# Fitting a nanobody to a ryanodine receptor domain

A tryptophan, with its broad indole ring, stands out in the largely helical site we are studying. It belongs to a Ryr domain-containing protein, and our binder is a nanobody.

Target: MPVDWVARICHEANRAVQALTNDPAPSPAWEDAPEWQRESAVAGVETARSGATPEQLHESWRAHKEADGWTYGDVKDADAKTHPCLVPYGELPAEQRAKDAIFHAIVRAVS

Starting nanobody: EVQLAESGGGLVEPGGSLRLSCAASGRGFSNLVLGWGRQAPGKQRELVATIFIGGGTKYVDSVKGRFTISRDNAKNTVYLQMNSLKPEDTAVYYCNARAYSYFDEPVESWGQGTQVTVSS

A model of the two together, with the target as the first chain:
């Protein structure tokens, strides 16, 4: 299955979870999503196909944010450089880990 | 900060070849999506080649078949082999690294750039 089709499926699955959980900042539909978000989904599919785990991706992202001066905070705040997910992977809320697991499960099922 | 340092740029005749290198500092190189962008005078910077964690590659059509991106995780280095160079390939070439999260925009770093000039 083409990578962009898989990425679209994963993006729309995340939107379904956002709707059920009343996410205050839901993603737009795939067709309306900004380029960075489509690219991020495609990169995520390629990364999952390569065997990288959700933990590896999280820890890479966290290390880069911390190197750029970001720290943990209850609210994402670009001016203060705080982000609520700047914790070790095992300390992420189960809901957040579930989104990653669903993404990887989809990629494995259709690959 | 993740620091990226490009090398290997220069002046080359049309049809020639160059190999760019980019040394990365920082943690988690093997978990980065790496790429090369370029910026010609008066144009916006564009990514032209990407290599993913598992080794999959993506290229823009204008460089397909001529450019090859590769990575050496043991040396924290990404390469761009540029063959069959054309005058329109003239640009400053920038190394790119991205760390992705499904929660937020990716973290992106760019190098300082290396000039590639293709001229007679």
């Amino acid at each position: 299955m083409p990578v962009d089709w898989v990425a679209r499926i994963c993006h729309e699955a995340n939107r379904a979870v956002q709707a059920l959980t009343n996410d205050p900042a839901p993603s737009p539909a795939w067709e309306d999503a900004p380029e960075w978000q489509r690219e991020s989904a495609v990169a995520g599919v390629e990364t999952a196909r390569s065997g990288a785990t959700p933990e590896q991706l999280h820890e890479s992202w966290r290390a880069h944010k911390e190197a750029d001066g970001w720290t943990y905070g209850d609210v994402k705040d670009a001016d203060a450089k705080t982000h609520p997910c700047l914790v070790p992977y095992g300390e992420l809320p189960a809901e957040q880990r579930a989104k990653d697991a669903i993404f990887h499960a989809i990629v494995r099922a259709v690959s | 900060e993740v620091q990226l340092a490009e090398s290997g740029g220069g002046l080359v005749e049309p049809g020639g070849s160059l190999r760019l290198s980019c040394a990365a500092s920082g943690r988690g190189f093997s978990n980065l999506v790496l790429g090369w962008g370029r910026q010609a005078p008066g144009k916006q910077r564009e990514l032209v080649a990407t290599i993913f964690i598992g080794g999959g590659t993506k290229y823009v059509d204008s460089v397909k078949g001529r450019f090859t991106i590769s990575r050496d995780n043991a040396k924290n280095t990404v390469y761009l082999q540029m063959n069959s160079l054309k005058p329109e390939d003239t640009a400053v070439y920038y190394c790119n690294a991205r760390a992705y999260s499904y929660f937020d925009e990716p973290v992106e770093s760019w190098g300082q750039g290396t000039q590639v000039t293709v001229s007679s």

All structures and binding effects here are computed, not measured. Numbering runs sequentially along each chain, without an antibody scheme. Each round mutates the template, the best nanobody so far.

## Round 1

True or false: Y102W with F103W would outperform the template.

Prediction: False, the two would tie. Both mutations enlarge CDR3 aromatics, but neither version has a reliable pose, so contacts cannot explain the result.

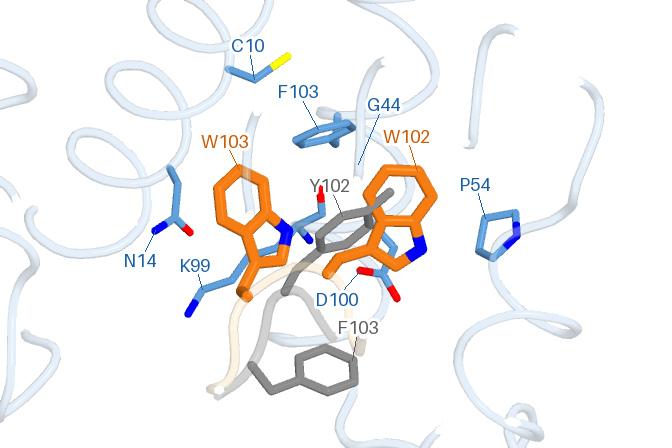
Y102W and F103W with target Asn14, Asp100 and Phe103; old side chains are gray, new ones orange and target residues blue. Here and below, any dashes link polar atoms that lie close in one sampled model; a bond that most other predictions lack is treated as absent in the text.

## Round 2

Give me a call on A99G, S101T and V107Y: keep, cut, or indifferent?

Prediction: Cut; binding worsens. Glycine loosens CDR3 while threonine and tyrosine add bulk. With no settled pose, the cause is unclear.

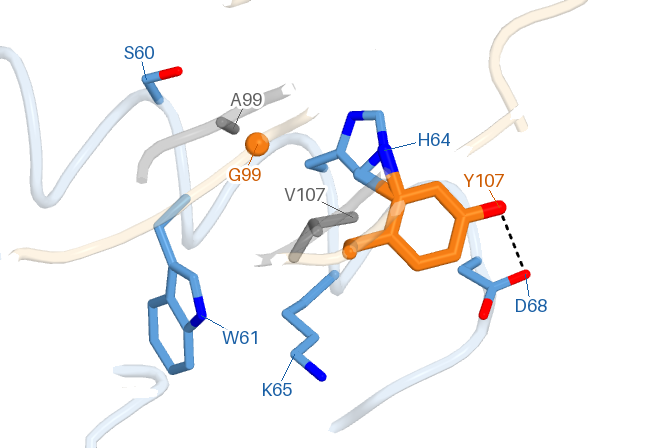
V107Y and A99G with target Trp61, His64 and Asp68.

## Round 3

Would I53E with Y100S make a stronger or a weaker candidate?

Prediction: Weaker, it seems. CDR2 trades a hydrophobic side chain for a charge and CDR3 loses a ring, but there are no dependable contacts to compare.

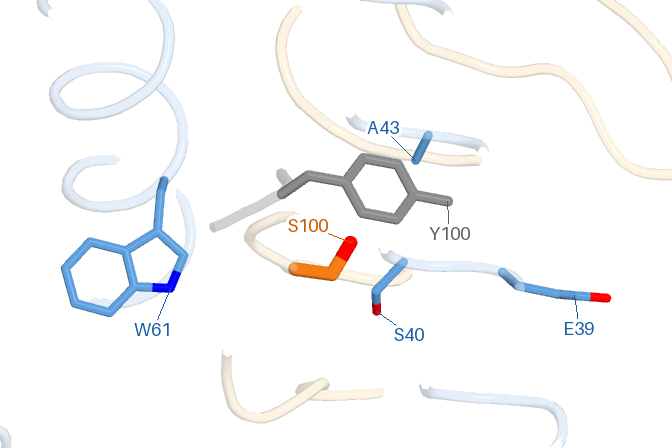
Y100S with target Glu39, Ser40 and Ala43.

## Round 4

True or false: S30G with I53P would beat the template.

Prediction: False, they would come out level. Glycine frees the CDR1 backbone and proline constrains CDR2, yet the pose remains uncertain. We stay with the starting sequence.

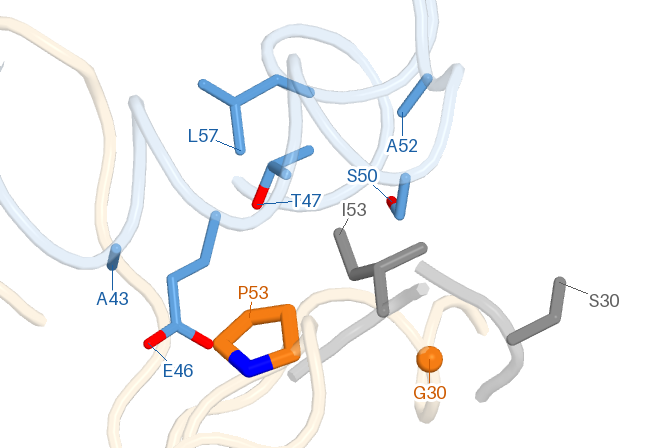
I53P and S30G with target Glu46, Thr47 and Ser50.

## Round 5

Your call on N31Y: keep, cut, or indifferent?

Prediction: Keep; binding improves, and this becomes the template. A credible pose now emerges, with CDR1's Tyr31 lying against the target's Gln56 and Ser60 and hydrogen-bonding to Gln56. A broad ring with a polar tip plausibly suits this polar helix face.

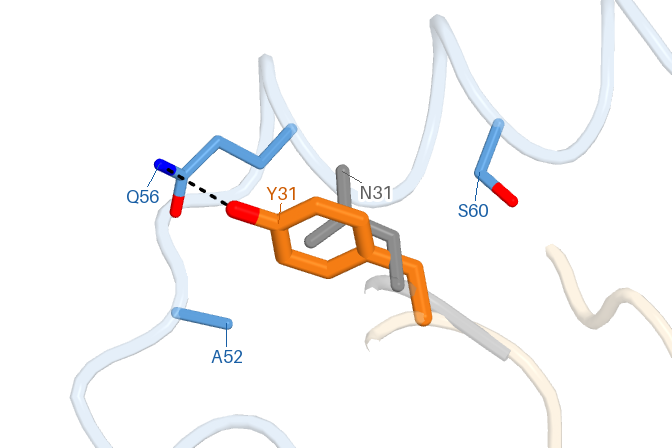
N31Y with target Ala52, Gln56 and Ser60.

## Round 6

Is the Y102F, D104T variant a stronger or a weaker candidate?

Prediction: Weaker, it seems. In the template's CDR3, Tyr102 nestles among the target's Gly44, Pro54, Leu57, Asp100 and Phe103. The binder's Asp104 rests on the target's tryptophan, Trp61, with a salt bridge to Lys76 and a hydrogen bond to His83. The variant has no reliable pose, and either mutation could be responsible.

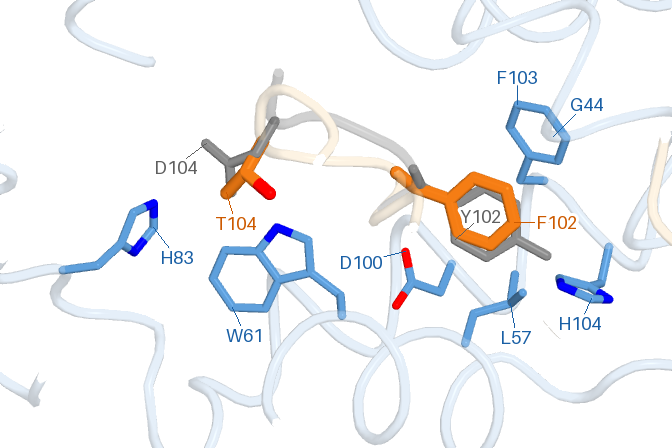
Y102F and D104T with target Leu57, Trp61 and His83.

## Round 7

True or false: Y31K would outperform the template.

Prediction: False, it would fall far behind. Tyrosine's contacts with the target's Gln56 and Ser60 give way to an uncertain pose. Flexible lysine, like the original asparagine, probably lacks the flat surface needed here.

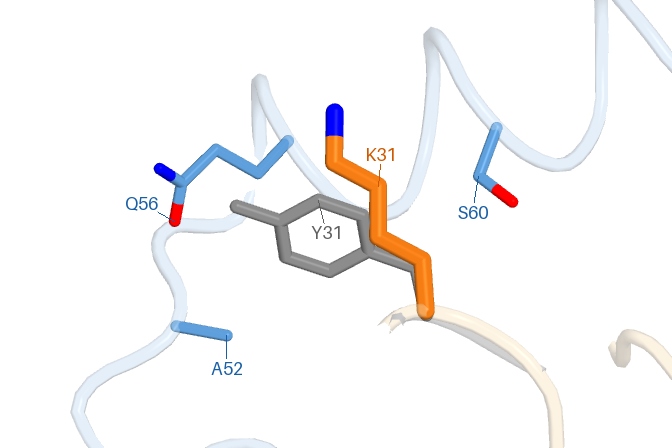
Y31K laid onto the earlier design's pose, with target Gln56 and Ser60.

## Round 8

Keep, cut, or indifferent on L32F with G54S?

Prediction: Cut; binding worsens. CDR1's Leu32 sits against the target's His64, while CDR2's Gly54 only grazes Ser50. Enlarging both leaves no trustworthy pose, and we cannot separate their effects.

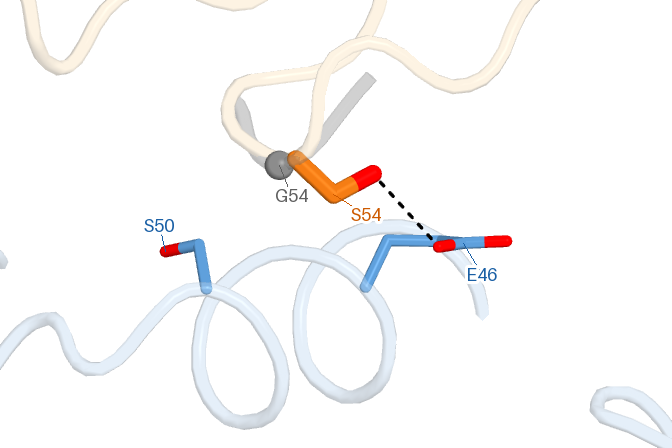
G54S with target Glu46 and Ser50.

## Round 9

Would L32I, Y102F and F103W make a stronger or a weaker candidate?

Prediction: Neither; it seems equivalent, so the template stands. Ile32 preserves the contact with the target's His64. Phe102 occupies much the same pocket, exchanging target Pro54 for His104. Trp103 keeps target Lys99 but trades Asn14 and Phe103 for Gln96. The hydroxyl at binder position 102 looks dispensable here, which casts suspicion on D104T in round 6.

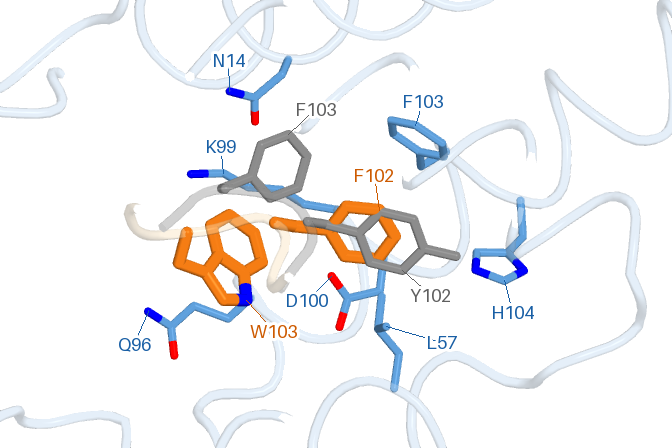
Y102F and F103W with target Leu57, Gln96, Lys99 and His104.

## Round 10

True or false: Y100K would bind better than the template.

Prediction: False, it would do much worse. CDR3's Tyr100 covers the target's Glu39, Ser40 and Ala43, whereas lysine yields no dependable pose. Despite the nearby glutamate, partly burying a charge against alanine may cost too much.

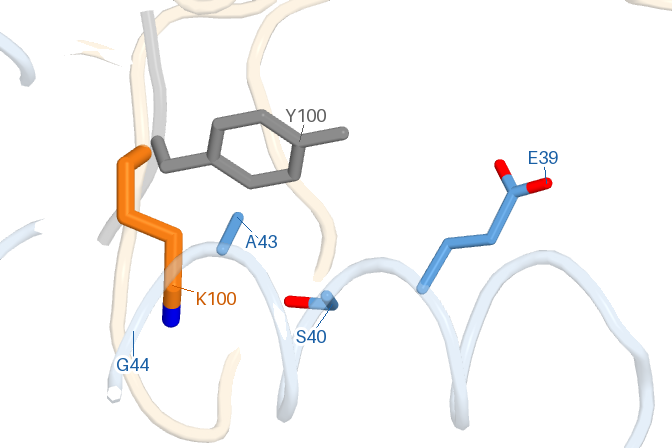
Y100K with target Glu39, Ser40 and Ala43.

## Round 11

Give me a call on Y100M with D104N: keep, cut, or indifferent?

Prediction: Keep; binding improves greatly, and both enter the template. Met100 retains the target's Ser40 and Ala43 but loses Glu39. Asn104 holds on to the target's Trp61 and His83, giving up the Lys76 salt bridge. Fewer contacts hardly explain the gain. A neutral amide may be easier to bury beside tryptophan, but neither mutation is tested alone.

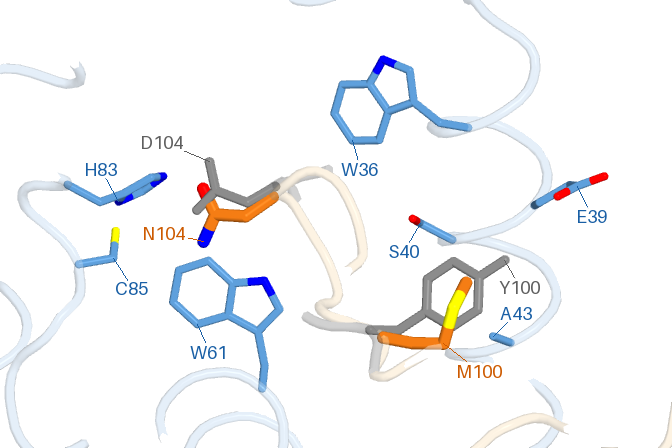
Y100M and D104N with target Ser40, Ala43, Trp61 and His83.

## Round 12

Do G54L, G56Y and M100Y make a stronger or a weaker candidate?

Prediction: Stronger, it seems, and all three carry forward. The two CDR2 glycines scarcely reach the target. Now Leu54 lies against its Glu46, Arg49 and Ser50, while Tyr56 covers its Val3 and Val42 and hydrogen-bonds to Asp4. Both make backbone hydrogen bonds to Glu46, as does the binder's Ile53.

Restored Tyr100 hydrogen-bonds to target Glu39, and binder Lys58 gains a salt bridge to Glu35, although Tyr31 loses its hydrogen bond to target Gln56. Filling out CDR2 probably helps, but no single mutation can claim the credit.

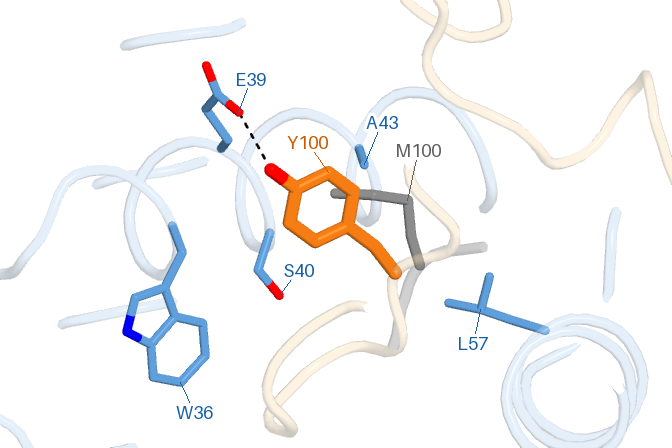
M100Y with target Glu39, Ser40 and Ala43.

## Round 13

True or false: Y100R would outperform the template.

Prediction: False, it would badly underperform. Tyrosine's packing and hydrogen bond at the target's Glu39 are replaced by an unsettled pose. As with lysine, a long, positive side chain appears unwelcome here.

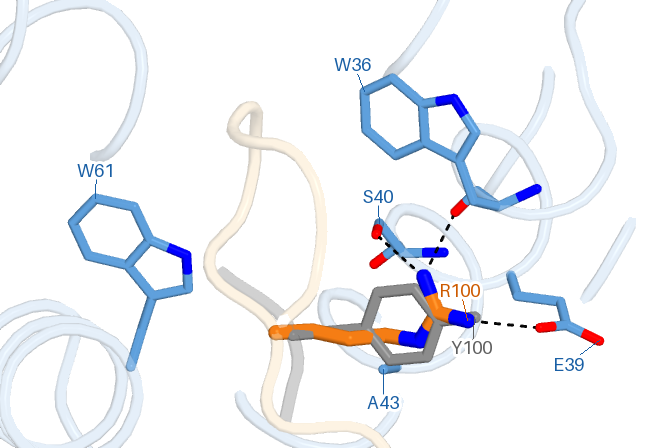
Y100R with target Glu39, Ser40 and Ala43.

## Round 14

What is your call on L54Y with E105W: keep, cut, or indifferent?

Prediction: Cut; binding worsens sharply. Leu54 fits against the target's Glu46, Arg49 and Ser50. CDR3's Glu105 leans on target Trp36 and makes a backbone hydrogen bond to Trp61. With the two rings, no convincing pose remains; either might crowd its site.

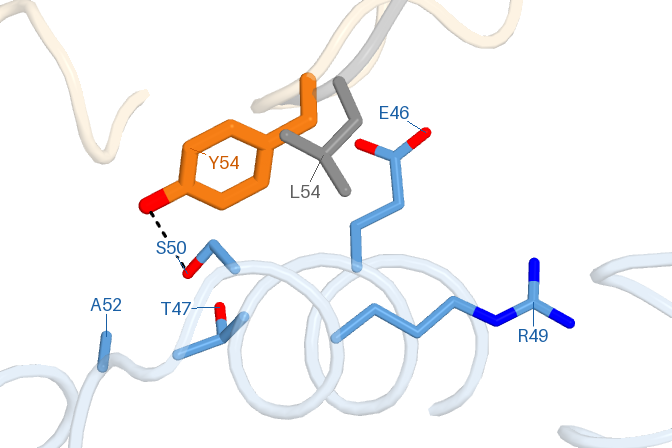
L54Y with target Glu46, Arg49 and Ser50.

## Round 15

Would L32M with E105I be a stronger or a weaker candidate?

Prediction: Far weaker, it seems. Leu32 on target His64 and Glu105 on target Trp36 are both replaced, and the pose becomes unreliable. This second setback involving binder position 105 hints that glutamate matters, though each comes with another mutation.

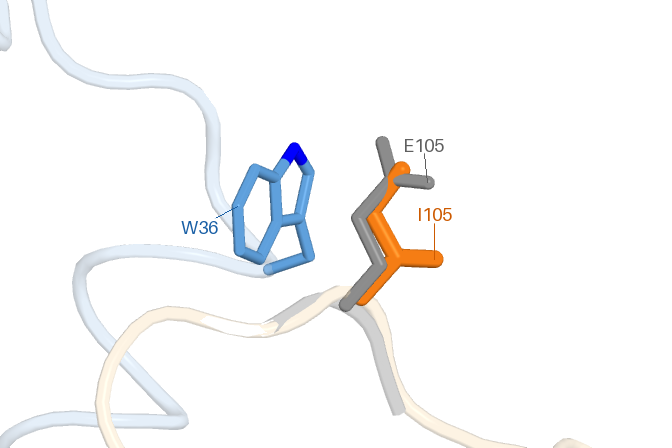
E105I with target Trp36.

## Round 16

True or false: G28D with E108T would beat the template.

Prediction: True, it would, and it takes over as template. CDR1's Gly28 has no lasting contact, but Asp28 hydrogen-bonds to the target's Ser60 and sits against His64. A short carboxylate suits these polar partners. CDR3 position 108 makes no stable contact either way, so Asp28 is the likelier contributor, though this is not isolated.

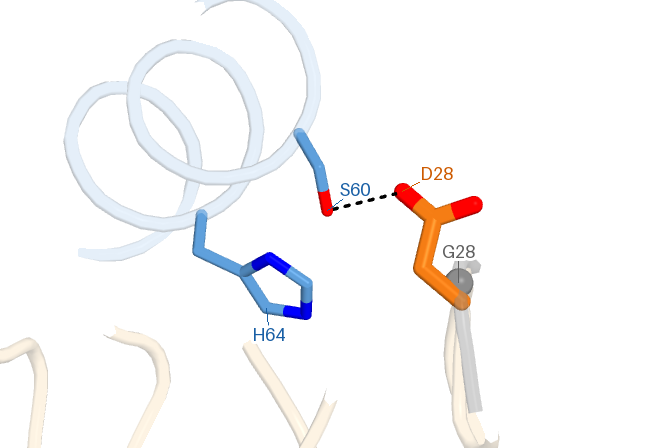
G28D with target Ser60 and His64.

## Round 17

Keep, cut, or indifferent on Y56R?

Prediction: Cut; binding worsens markedly. Arg56 gains a salt bridge to the target's Glu46, but gives up tyrosine's backbone hydrogen bond there and its cover of Val3 and Val42. Far away in CDR1, Arg27 and Asp28 also lose contacts. One ion pair apparently cannot repay the lost packing.

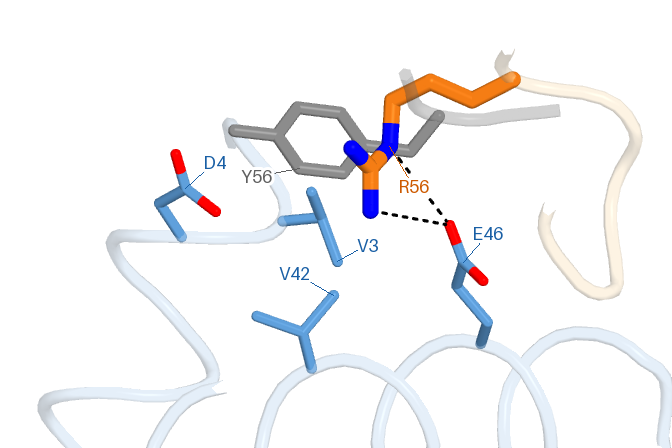
Y56R with target Val3, Val42 and Glu46.

## Round 18

Is R98K with Y100N a stronger or a weaker candidate?

Prediction: Neither; it seems equivalent, and the template stays. CDR3's Lys98 preserves arginine's salt bridge to the target's Glu39. Asn100 leaves Glu39 but touches target Ala43 and hydrogen-bonds to Ser40. The binder's Ser101 and Tyr102 lose backbone hydrogen bonds to Ser40, and its Lys58 loses target Glu35. A ring at position 100 thus appears optional.

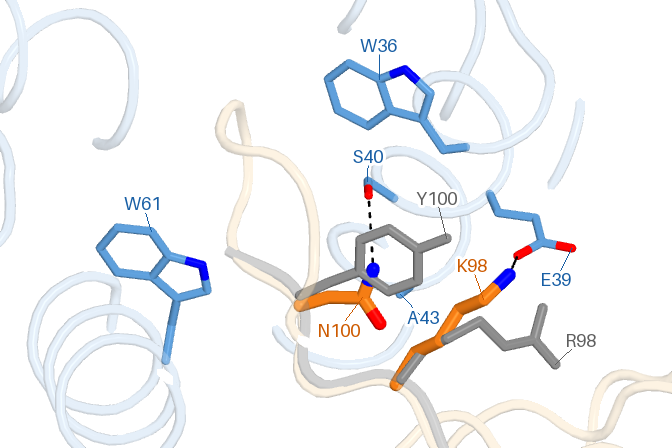
Y100N and R98K with target Glu39, Ser40 and Ala43.

## What this target asks of a binder

The best design comes from round 16. It carries G28D, N31Y, G54L, G56Y, D104N and E108T, has a confidently modelled interface, and is predicted to bind far better than the start.

Final nanobody: EVQLAESGGGLVEPGGSLRLSCAASGRDFSYLVLGWGRQAPGKQRELVATIFILGYTKYVDSVKGRFTISRDNAKNTVYLQMNSLKPEDTAVYYCNARAYSYFNEPVTSWGQGTQVTVSS

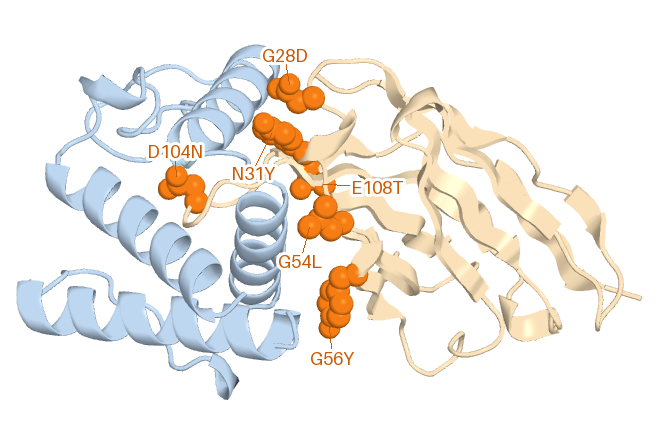
The final complex, with target in pale blue, binder in pale orange and side chains that differ from the start as orange spheres.

In CDR1, the predictions favor tyrosine at 31 against the target's Gln56 and Ser60, probably aspartate at 28, and leucine or isoleucine at 32 against target His64. In CDR2, they favor leucine at 54 and tyrosine at 56, combining packing with backbone hydrogen bonds to target Glu46.

In CDR3, they favor a positive charge at 98 for target Glu39, an uncharged residue at 100 (tyrosine, methionine or asparagine), and aromatics at 102 and 103. Around the target's Trp61 and Trp36, they lean toward asparagine at 104 and glutamate at 105, on evidence from combined mutations.

They argue against lysine at 31, arginine at 56, and either at 100. Even beside this target's glutamates, a positive charge is predicted to be a poor substitute for a well-seated tyrosine.